The target is the transcription elongation factor SPT4 homolog from Pentapetalae.

Target sequence: MTNQGVVVVAQIPTGFGNELRACLRCRLVKTYDQFRASGCENCPFFQMEEDHERVIDCTTTNLSSVISVMNPARSWASKWLRNGKLLPGCYTLGVSEALPQDLQNICEEEGVLYVPPKCA

Starting nanobody, numbered sequentially along the chain: QLQLQESGPGLVKPSETLSLTCTVSGGSLSNRYNIWGWIRQPPGKGLEWIGHIDHKGSTTYNPSLENRVTISVDTSKNQFSLKLSSVTAADTAVYYCARGYNKKRLPSPDYFNYRGQGTLVTVSS

This is the structural model for those sequences.
């Protein structure tokens, strides 16, 4: 038995009356204040912490249904979320906006997958 | 993947100008989320921020060096450069070019998240 990796759970939105935003890359849903304080747990390379402009550029309020994903590696939702490498947390089923191009380029430079949304 | 490579003379005489170039591959100097800059490490000492330049060409320099330092960009070659004039033995150091985050905080060596191998520049008579 190996003592490998502790699964870290992303923050859960503290309230649905607050401004909810979704990460434009991974679709994680948190409040603005949560993104501002700690960024996106799946996307640390966006460097959102304490940076209003980064939070606005990397996230959107234009999100659809929110689901709770507790075991992304074994959930039927994992293929719909593209893979099981995302942390457990609350996710939106879709976003309607793409990452700005320079942030898409950052994803490529970091070697991480980005899939733009389909047109509506 | 991003790669940064420093080039320039390793030996500079006192009172002359130190001139270094950083060639960037796998990244773009025009990306608005990045800054590009120079740091140095004198022998046996910590890292010192020299200055940086953003995607608009706006420069910010270490106040202790600002009268002697110029950083410029050649976007057609995807290169940026350092010129440090009137050098003395105190300017002997390993010089690194680096990429950092373009954030609204004062820059420091800790804001650069990627740097080249470094090149030793010795100032010697």
């Amino acid at each position: 038995m190996t003592n490998q990796g502790v699964v870290v759970v992303a923050q859960i939105p503290t309230g649905f009356g607050n401004e909810l935003r979704a990460c434009l890359r991974c679709r994680l849903v948190k409040t603005y204040d949560q993104f501002r304080a700690s960024g996106c747990e799946n996307c640390p390379f966006f460097q959102m912490e304490e940076d209003h402009e980064r939070v606005i550029d990397c996230t959107t309020t234009n999100l659809s249904s929110v689901i709770s994903v507790m075991n992304p590696a074994r959930s039927w939702a994992s293929k719909w979320l593209r893979n099981g490498k995302l942390l457990p947390g609350c996710y939106t089923l879709g976003v309607s906006e793409a990452l700005p191009q320079d942030l898409q380029n950052i994803c490529e430079e970091e070697g991480v997958l980005y899939v733009p949304p389909k047109c509506a | 993947q991003l790669q940064l490579q420093e080039s320039g003379p390793g030996l500079v005489k006192p009172s002359e100008t130190l001139s270094l170039t950083c060639t960037v591959s796998g990244g773009s100097l025009s990306n608005r989320y990045n800054i590009w800059g120079w740091i140095r490490q004198p022998p046996g000492k910590g890292l010192e921020w020299i200055g940086h330049i953003d995607h608009k060409g706006s420069t910010t320099y270490n106040p202790s060096l600002e009268n002697r330092v110029t950083i410029s960009v050649d976007t057609s070659k995807n290169q940026f450069s350092l010129k440090l004039s009137s050098v003395t033995a105190a300017d002997t150091a390993v010089y690194y070019c680096a990429r950092g985050y373009n954030k609204k905080r004062l820059p420091s060596p800790d804001y650069f998240n990627y740097r080249g191998q470094g090149t030793l520049v010795t100032v010697s008579s």

All structures and effects on binding described here are computed, not measured.

What does Tyr101→Leu do in the nanobody's CDR3? It is predicted to impair binding relative to the starting design, which remains the parent. The tyrosine rests against target Gln47, a contact that may need a broad, flat ring. The mutant cannot be placed reliably on the target, so the contacts of leucine are unknown.

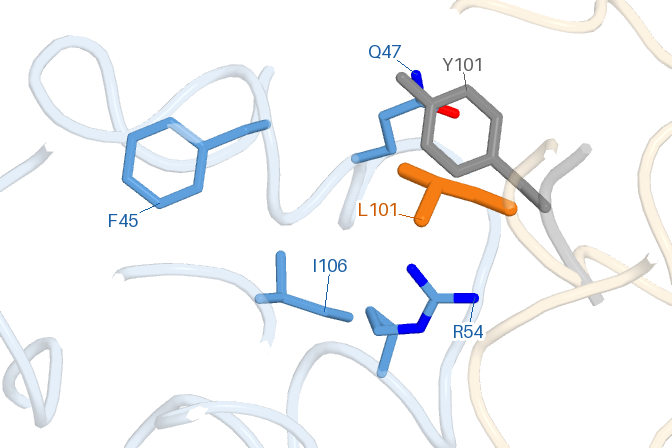
Tyr101→Leu is shown with target Phe45, Gln47, Arg54 and Ile106, with the old side chain in gray, the new one in orange and target residues in blue. Dashes in these pictures mark polar contacts in a single prediction; the description keeps to bonds found in a majority of the models.

How does Asn31→Thr fare in CDR1? This mutant is expected to be a weaker binder. Asparagine lies against target Asp102 and hydrogen-bonds to its backbone. Threonine is shorter and branched, and may miss that bond, though the mutant's pose is uncertain.

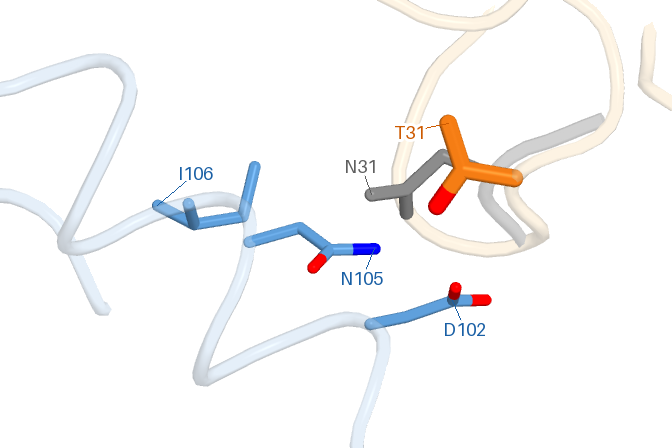
Asn31→Thr is overlaid on the parent's pose beside target Asp102, Asn105 and Ile106.

What follows from Gly27→Lys, also in CDR1? The substitution is predicted to destabilize the complex. Glycine only grazes target Glu109. Lysine could in principle pair with that acid, but no dependable pose emerges; perhaps the loop needs glycine's small size or flexibility.

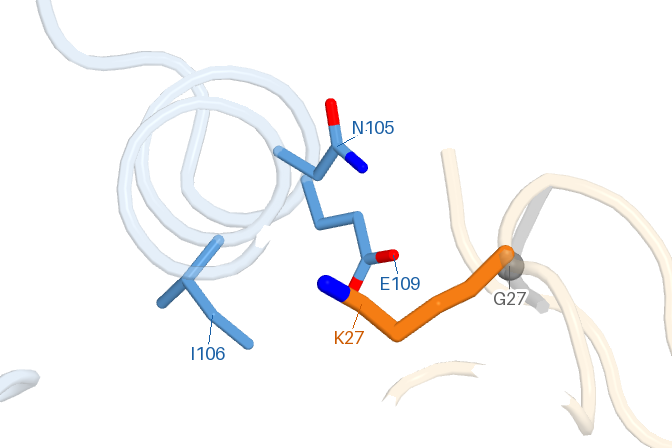
Gly27→Lys is overlaid on the parent's pose near target Asn105, Ile106 and Glu109.

What happens when Arg99→Glu reverses a charge in CDR3? The mutant is inferior by the score. Arginine forms salt bridges with Glu109 and Glu110 on a target helix. The new contacts are unresolved, but glutamate presumably trades this attraction for repulsion.

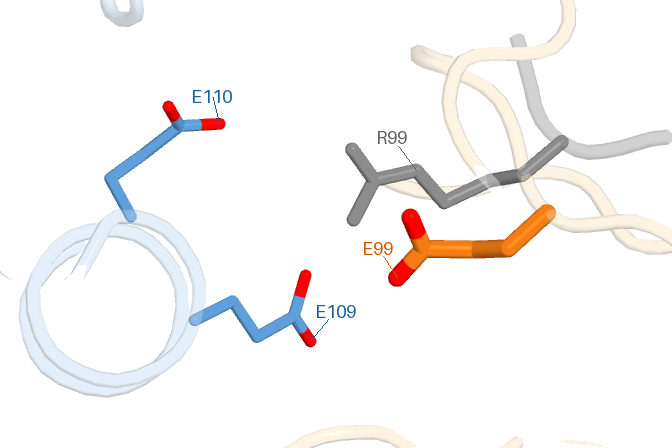
Arg99→Glu appears with target Glu109 and Glu110.

How does Asn31→Asp affect CDR1? It is predicted to impair binding, and leaves the binding geometry unclear. Aspartate keeps asparagine's shape but lacks its hydrogen-bond-donating amide. It probably gives up the bond to the target's Asp102 backbone while bringing two acids together.

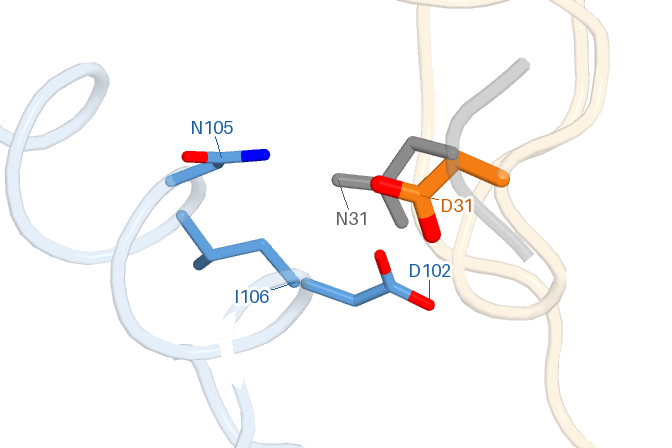
Asn31→Asp appears with target Asp102, Asn105 and Ile106.

What about Arg32→Tyr, one position along? This mutant is expected to be a much weaker binder. In the parent, the arginine side chain forms salt bridges with target Glu53 and Asp57, and its backbone hydrogen-bonds to target Asp102. The mutant has no trustworthy pose, but neutral tyrosine cannot make salt bridges, a likely cause of the drop.

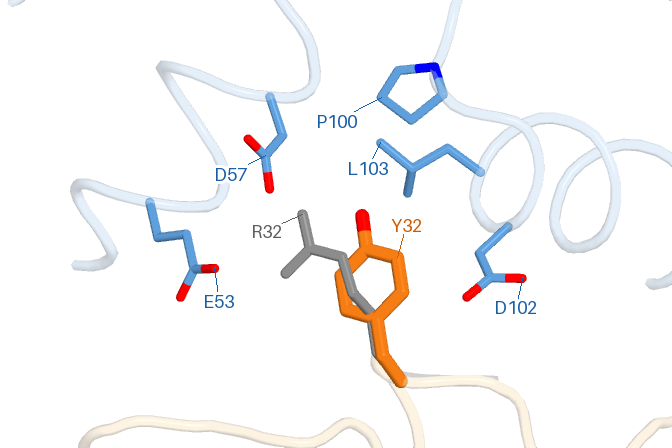
Arg32→Tyr is overlaid on the parent's pose with target Glu53, Asp57, Pro100, Asp102 and Leu103.

Does Gly27→His in CDR1 make a difference? It is predicted to destabilize the complex. Whether histidine keeps glycine's glancing contact with target Glu109 cannot be told, as the placement is unreliable. Two quite different side chains now fare poorly here, which suggests that glycine itself matters.

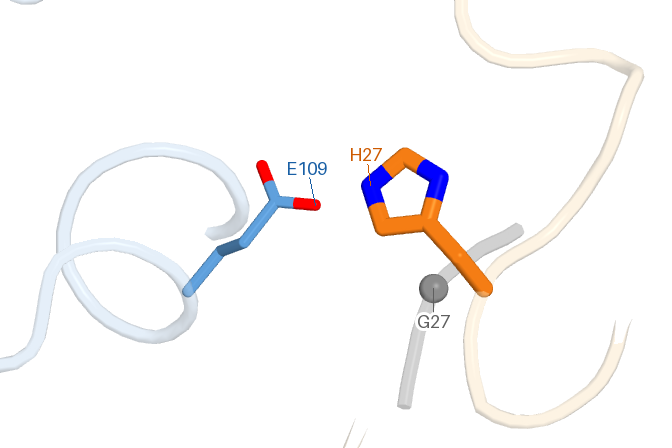
Gly27→His is shown beside target Glu109.

What is the effect of Tyr33→Asn in CDR1? It is predicted to impair binding. Tyrosine nestles against target Arg54, Asp57, Asp102 and Leu103, hydrogen-bonding to Asp57 and, through its own backbone, to Arg54. Asparagine is probably too small to span these two helical stretches, although its actual contacts remain undetermined.

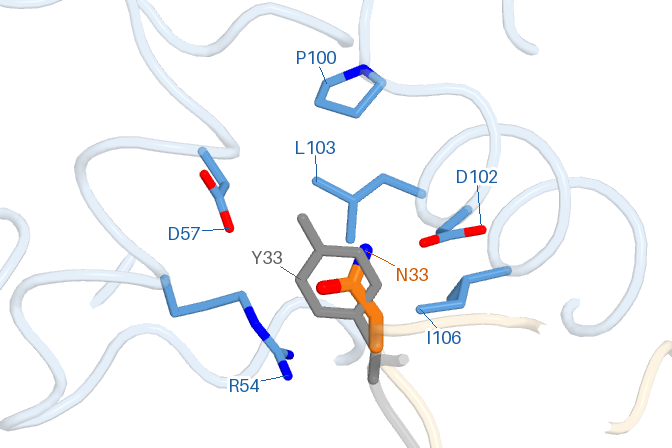
Tyr33→Asn is shown among target Arg54, Asp57, Pro100, Asp102, Leu103 and Ile106.

How does Tyr111→Leu fare in CDR3? The mutant is expected to be a much stronger binder, and it becomes the parent. Neither residue touches the target consistently, so direct contacts do not explain the gain. Elsewhere, binder Lys103 now leans on target Arg54, hinting that leucine changes how the loop sits.

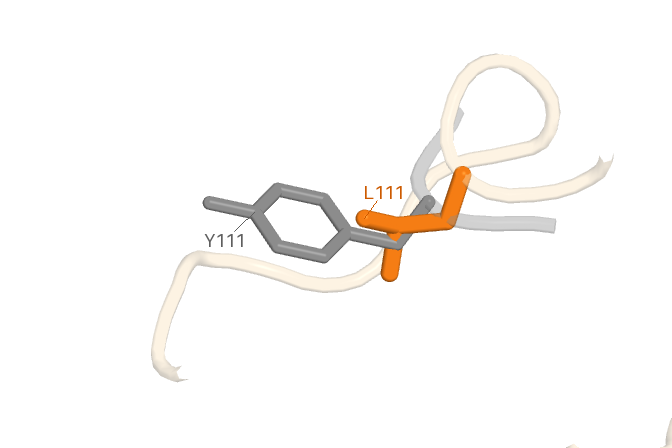
Tyr111→Leu is shown with no target residue near enough to draw.

On this parent, what does Arg99→Phe do in CDR3? It is predicted to destabilize the complex severely, and no clear pose is found. Phenylalanine offers bulk without charge, so the likely cost is the loss of the salt bridges to target Glu109 and Glu110.

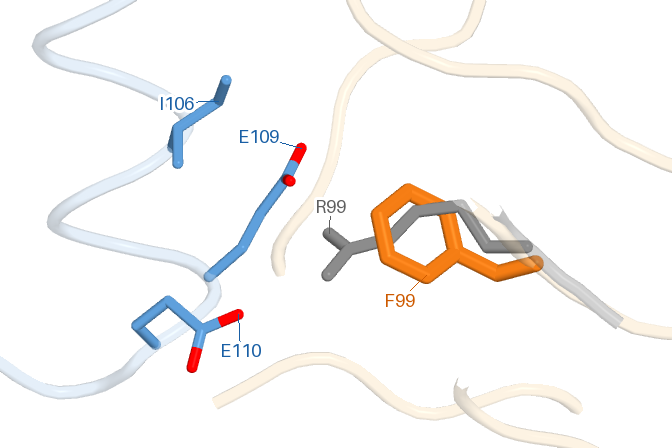
Arg99→Phe appears with target Ile106, Glu109 and Glu110.

What comes of Asn34→Ser in CDR1? It is predicted to improve binding, and is carried forward with Leu111 in the new parent. Like asparagine, serine only brushes target Ile106 and Glu109. However, the backbones of binder Leu2 and Ser28 gain hydrogen bonds to target Glu109, and binder Asn31 now meets target Ile106. The smaller side chain may let the surrounding region settle against the helix.

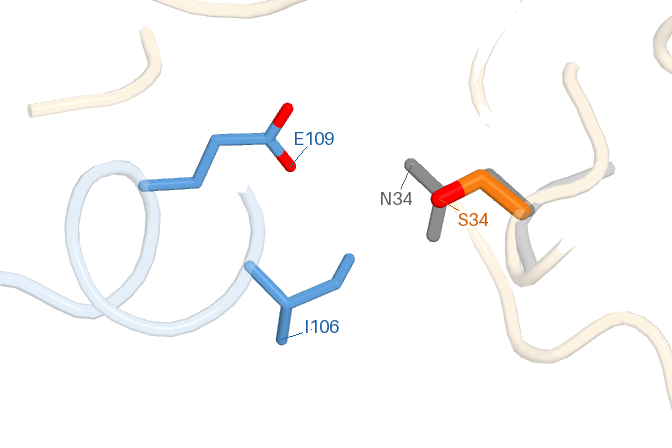
Asn34→Ser appears with target Ile106 and Glu109.

What happens when Lys103→Gly removes a CDR3 side chain? The mutant is inferior to the parent by the score. Lysine hydrogen-bonds to the target backbone at Gln47 and Glu49 and lies along Gln47, Asp51 and Arg54, whereas glycine makes no lasting contact. Binder Leu2, Ser28 and Tyr33 also lose backbone hydrogen bonds, and a new bond from binder Tyr101 to target Glu110 apparently cannot compensate.

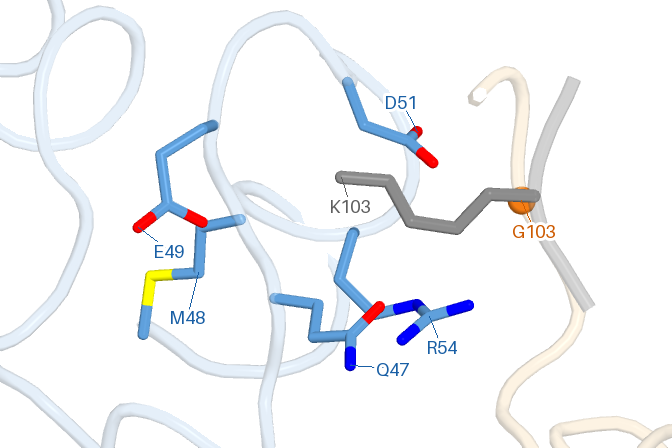
Lys103→Gly is shown with target Gln47, Met48, Glu49, Asp51 and Arg54.

How does the complex respond to Arg32→Glu in CDR1? The substitution is predicted to impair binding greatly. The backbone hydrogen bond to target Asp102 survives, but the salt bridge to target Asp57 goes, and glutamate puts its negative charge near that of Asp102. Binder Tyr33 loses its hydrogen bond to target Arg54, and binder Lys103 loses packing. Together with the tyrosine mutant, this points to a need for positive charge at position 32.

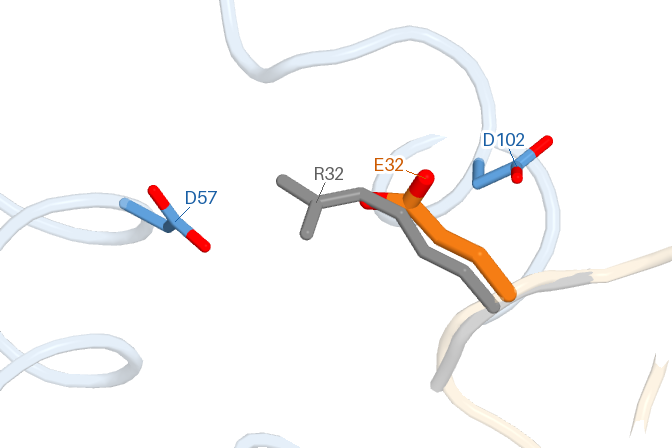
Arg32→Glu is shown with target Asp57 and Asp102.

What does Tyr101→Phe, which removes a hydroxyl from CDR3, change? Predicted binding is about the same, and the parent is kept. Phenylalanine retains the contact with target Gln47 and adds Phe45 and Ile106, while binder Tyr33 and Lys103 give up some packing, perhaps cancelling the gain. Set beside the leucine mutant, this suggests that the ring matters more than the hydroxyl.

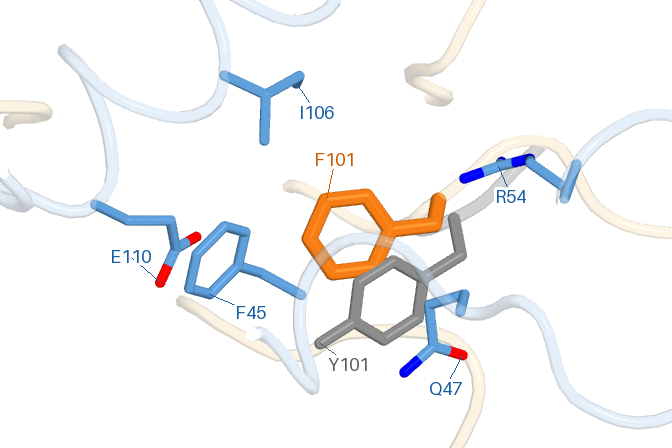
Tyr101→Phe appears among target Phe45, Gln47, Arg54, Ile106 and Glu110.

How does Arg105→Asn fare in CDR3? It is level with the parent by the score and is not carried forward. Arginine only skims target Gln47, while asparagine hydrogen-bonds to the backbone of target Glu50. Binder Lys103 gains a salt bridge to target Glu49 but no longer rests on Asp51 and Arg54, so the exchanges seem to balance.

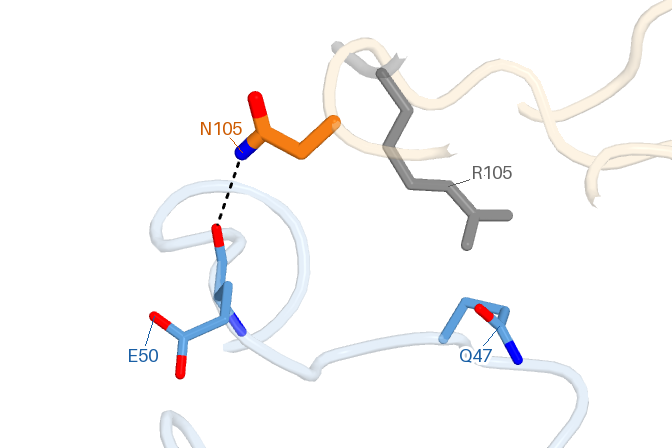
Arg105→Asn appears with target Gln47 and Glu50.

What is the effect of Arg99→Tyr in CDR3? This mutant is expected to be a far weaker binder, and its pose is unsettled. A hydroxyl apparently cannot stand in for arginine's salt bridges to target Glu109 and Glu110. Glutamate, phenylalanine and tyrosine all remove the positive charge, which plausibly accounts for all three results.

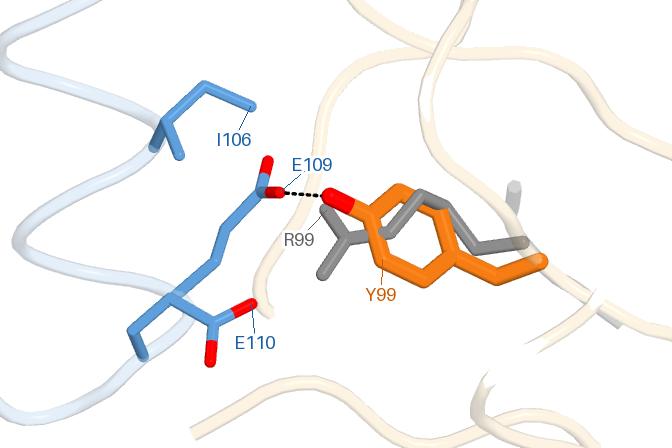
Arg99→Tyr is shown with target Ile106, Glu109 and Glu110.

What does Asn31→Ser do in CDR1? It is predicted to destabilize the complex markedly. In this parent, asparagine bonds to the target's Asp102 backbone and sits against both Asp102 and Ile106. Serine's contacts cannot be assigned, but the threonine, aspartate and serine mutants together suggest that both the reach and the neutral amide of asparagine count.

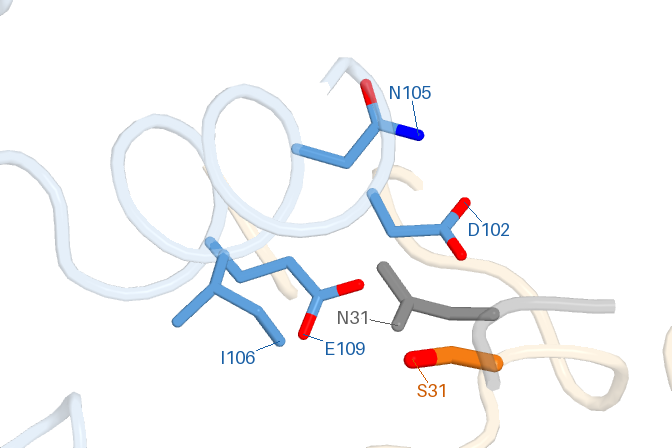
Asn31→Ser is shown with target Asp102, Asn105, Ile106 and Glu109.

The best design overall is Asn34→Ser/Tyr111→Leu. It is expected to be a much stronger binder than the starting nanobody, and its interface is modelled with moderate confidence.

Final sequence: QLQLQESGPGLVKPSETLSLTCTVSGGSLSNRYSIWGWIRQPPGKGLEWIGHIDHKGSTTYNPSLENRVTISVDTSKNQFSLKLSSVTAADTAVYYCARGYNKKRLPSPDLFNYRGQGTLVTVSS

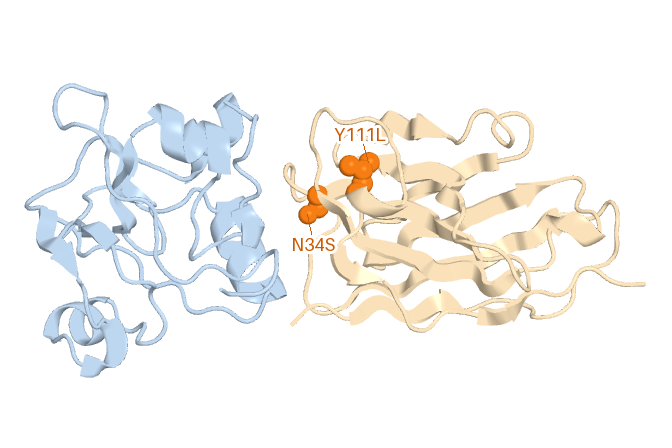
The whole final complex is shown with the target in pale blue, the binder in pale orange, and the Ser34 and Leu111 side chains as orange spheres.

Against this acidic surface, the predictions favor positive charge at particular binder positions: Arg32 facing target Asp57, Arg99 facing Glu109 and Glu110, and Lys103 reaching the target backbone at Gln47 and Glu49. They also favor the amide of binder Asn31 beside target Asp102, a tyrosine at binder position 33 to span the helical stretches, and an aromatic ring, tyrosine or phenylalanine, at position 101 against target Gln47.

Among binder residues with little or no direct contact, the predictions prefer Gly27, Ser34 and Leu111, probably for their effect on loop shape, while position 105 accepts arginine or asparagine. They argue against acidic residues at positions 31, 32 and 99, aromatic replacements for Arg32 or Arg99, large side chains at 27, and shorter ones at 31, 33 or 103.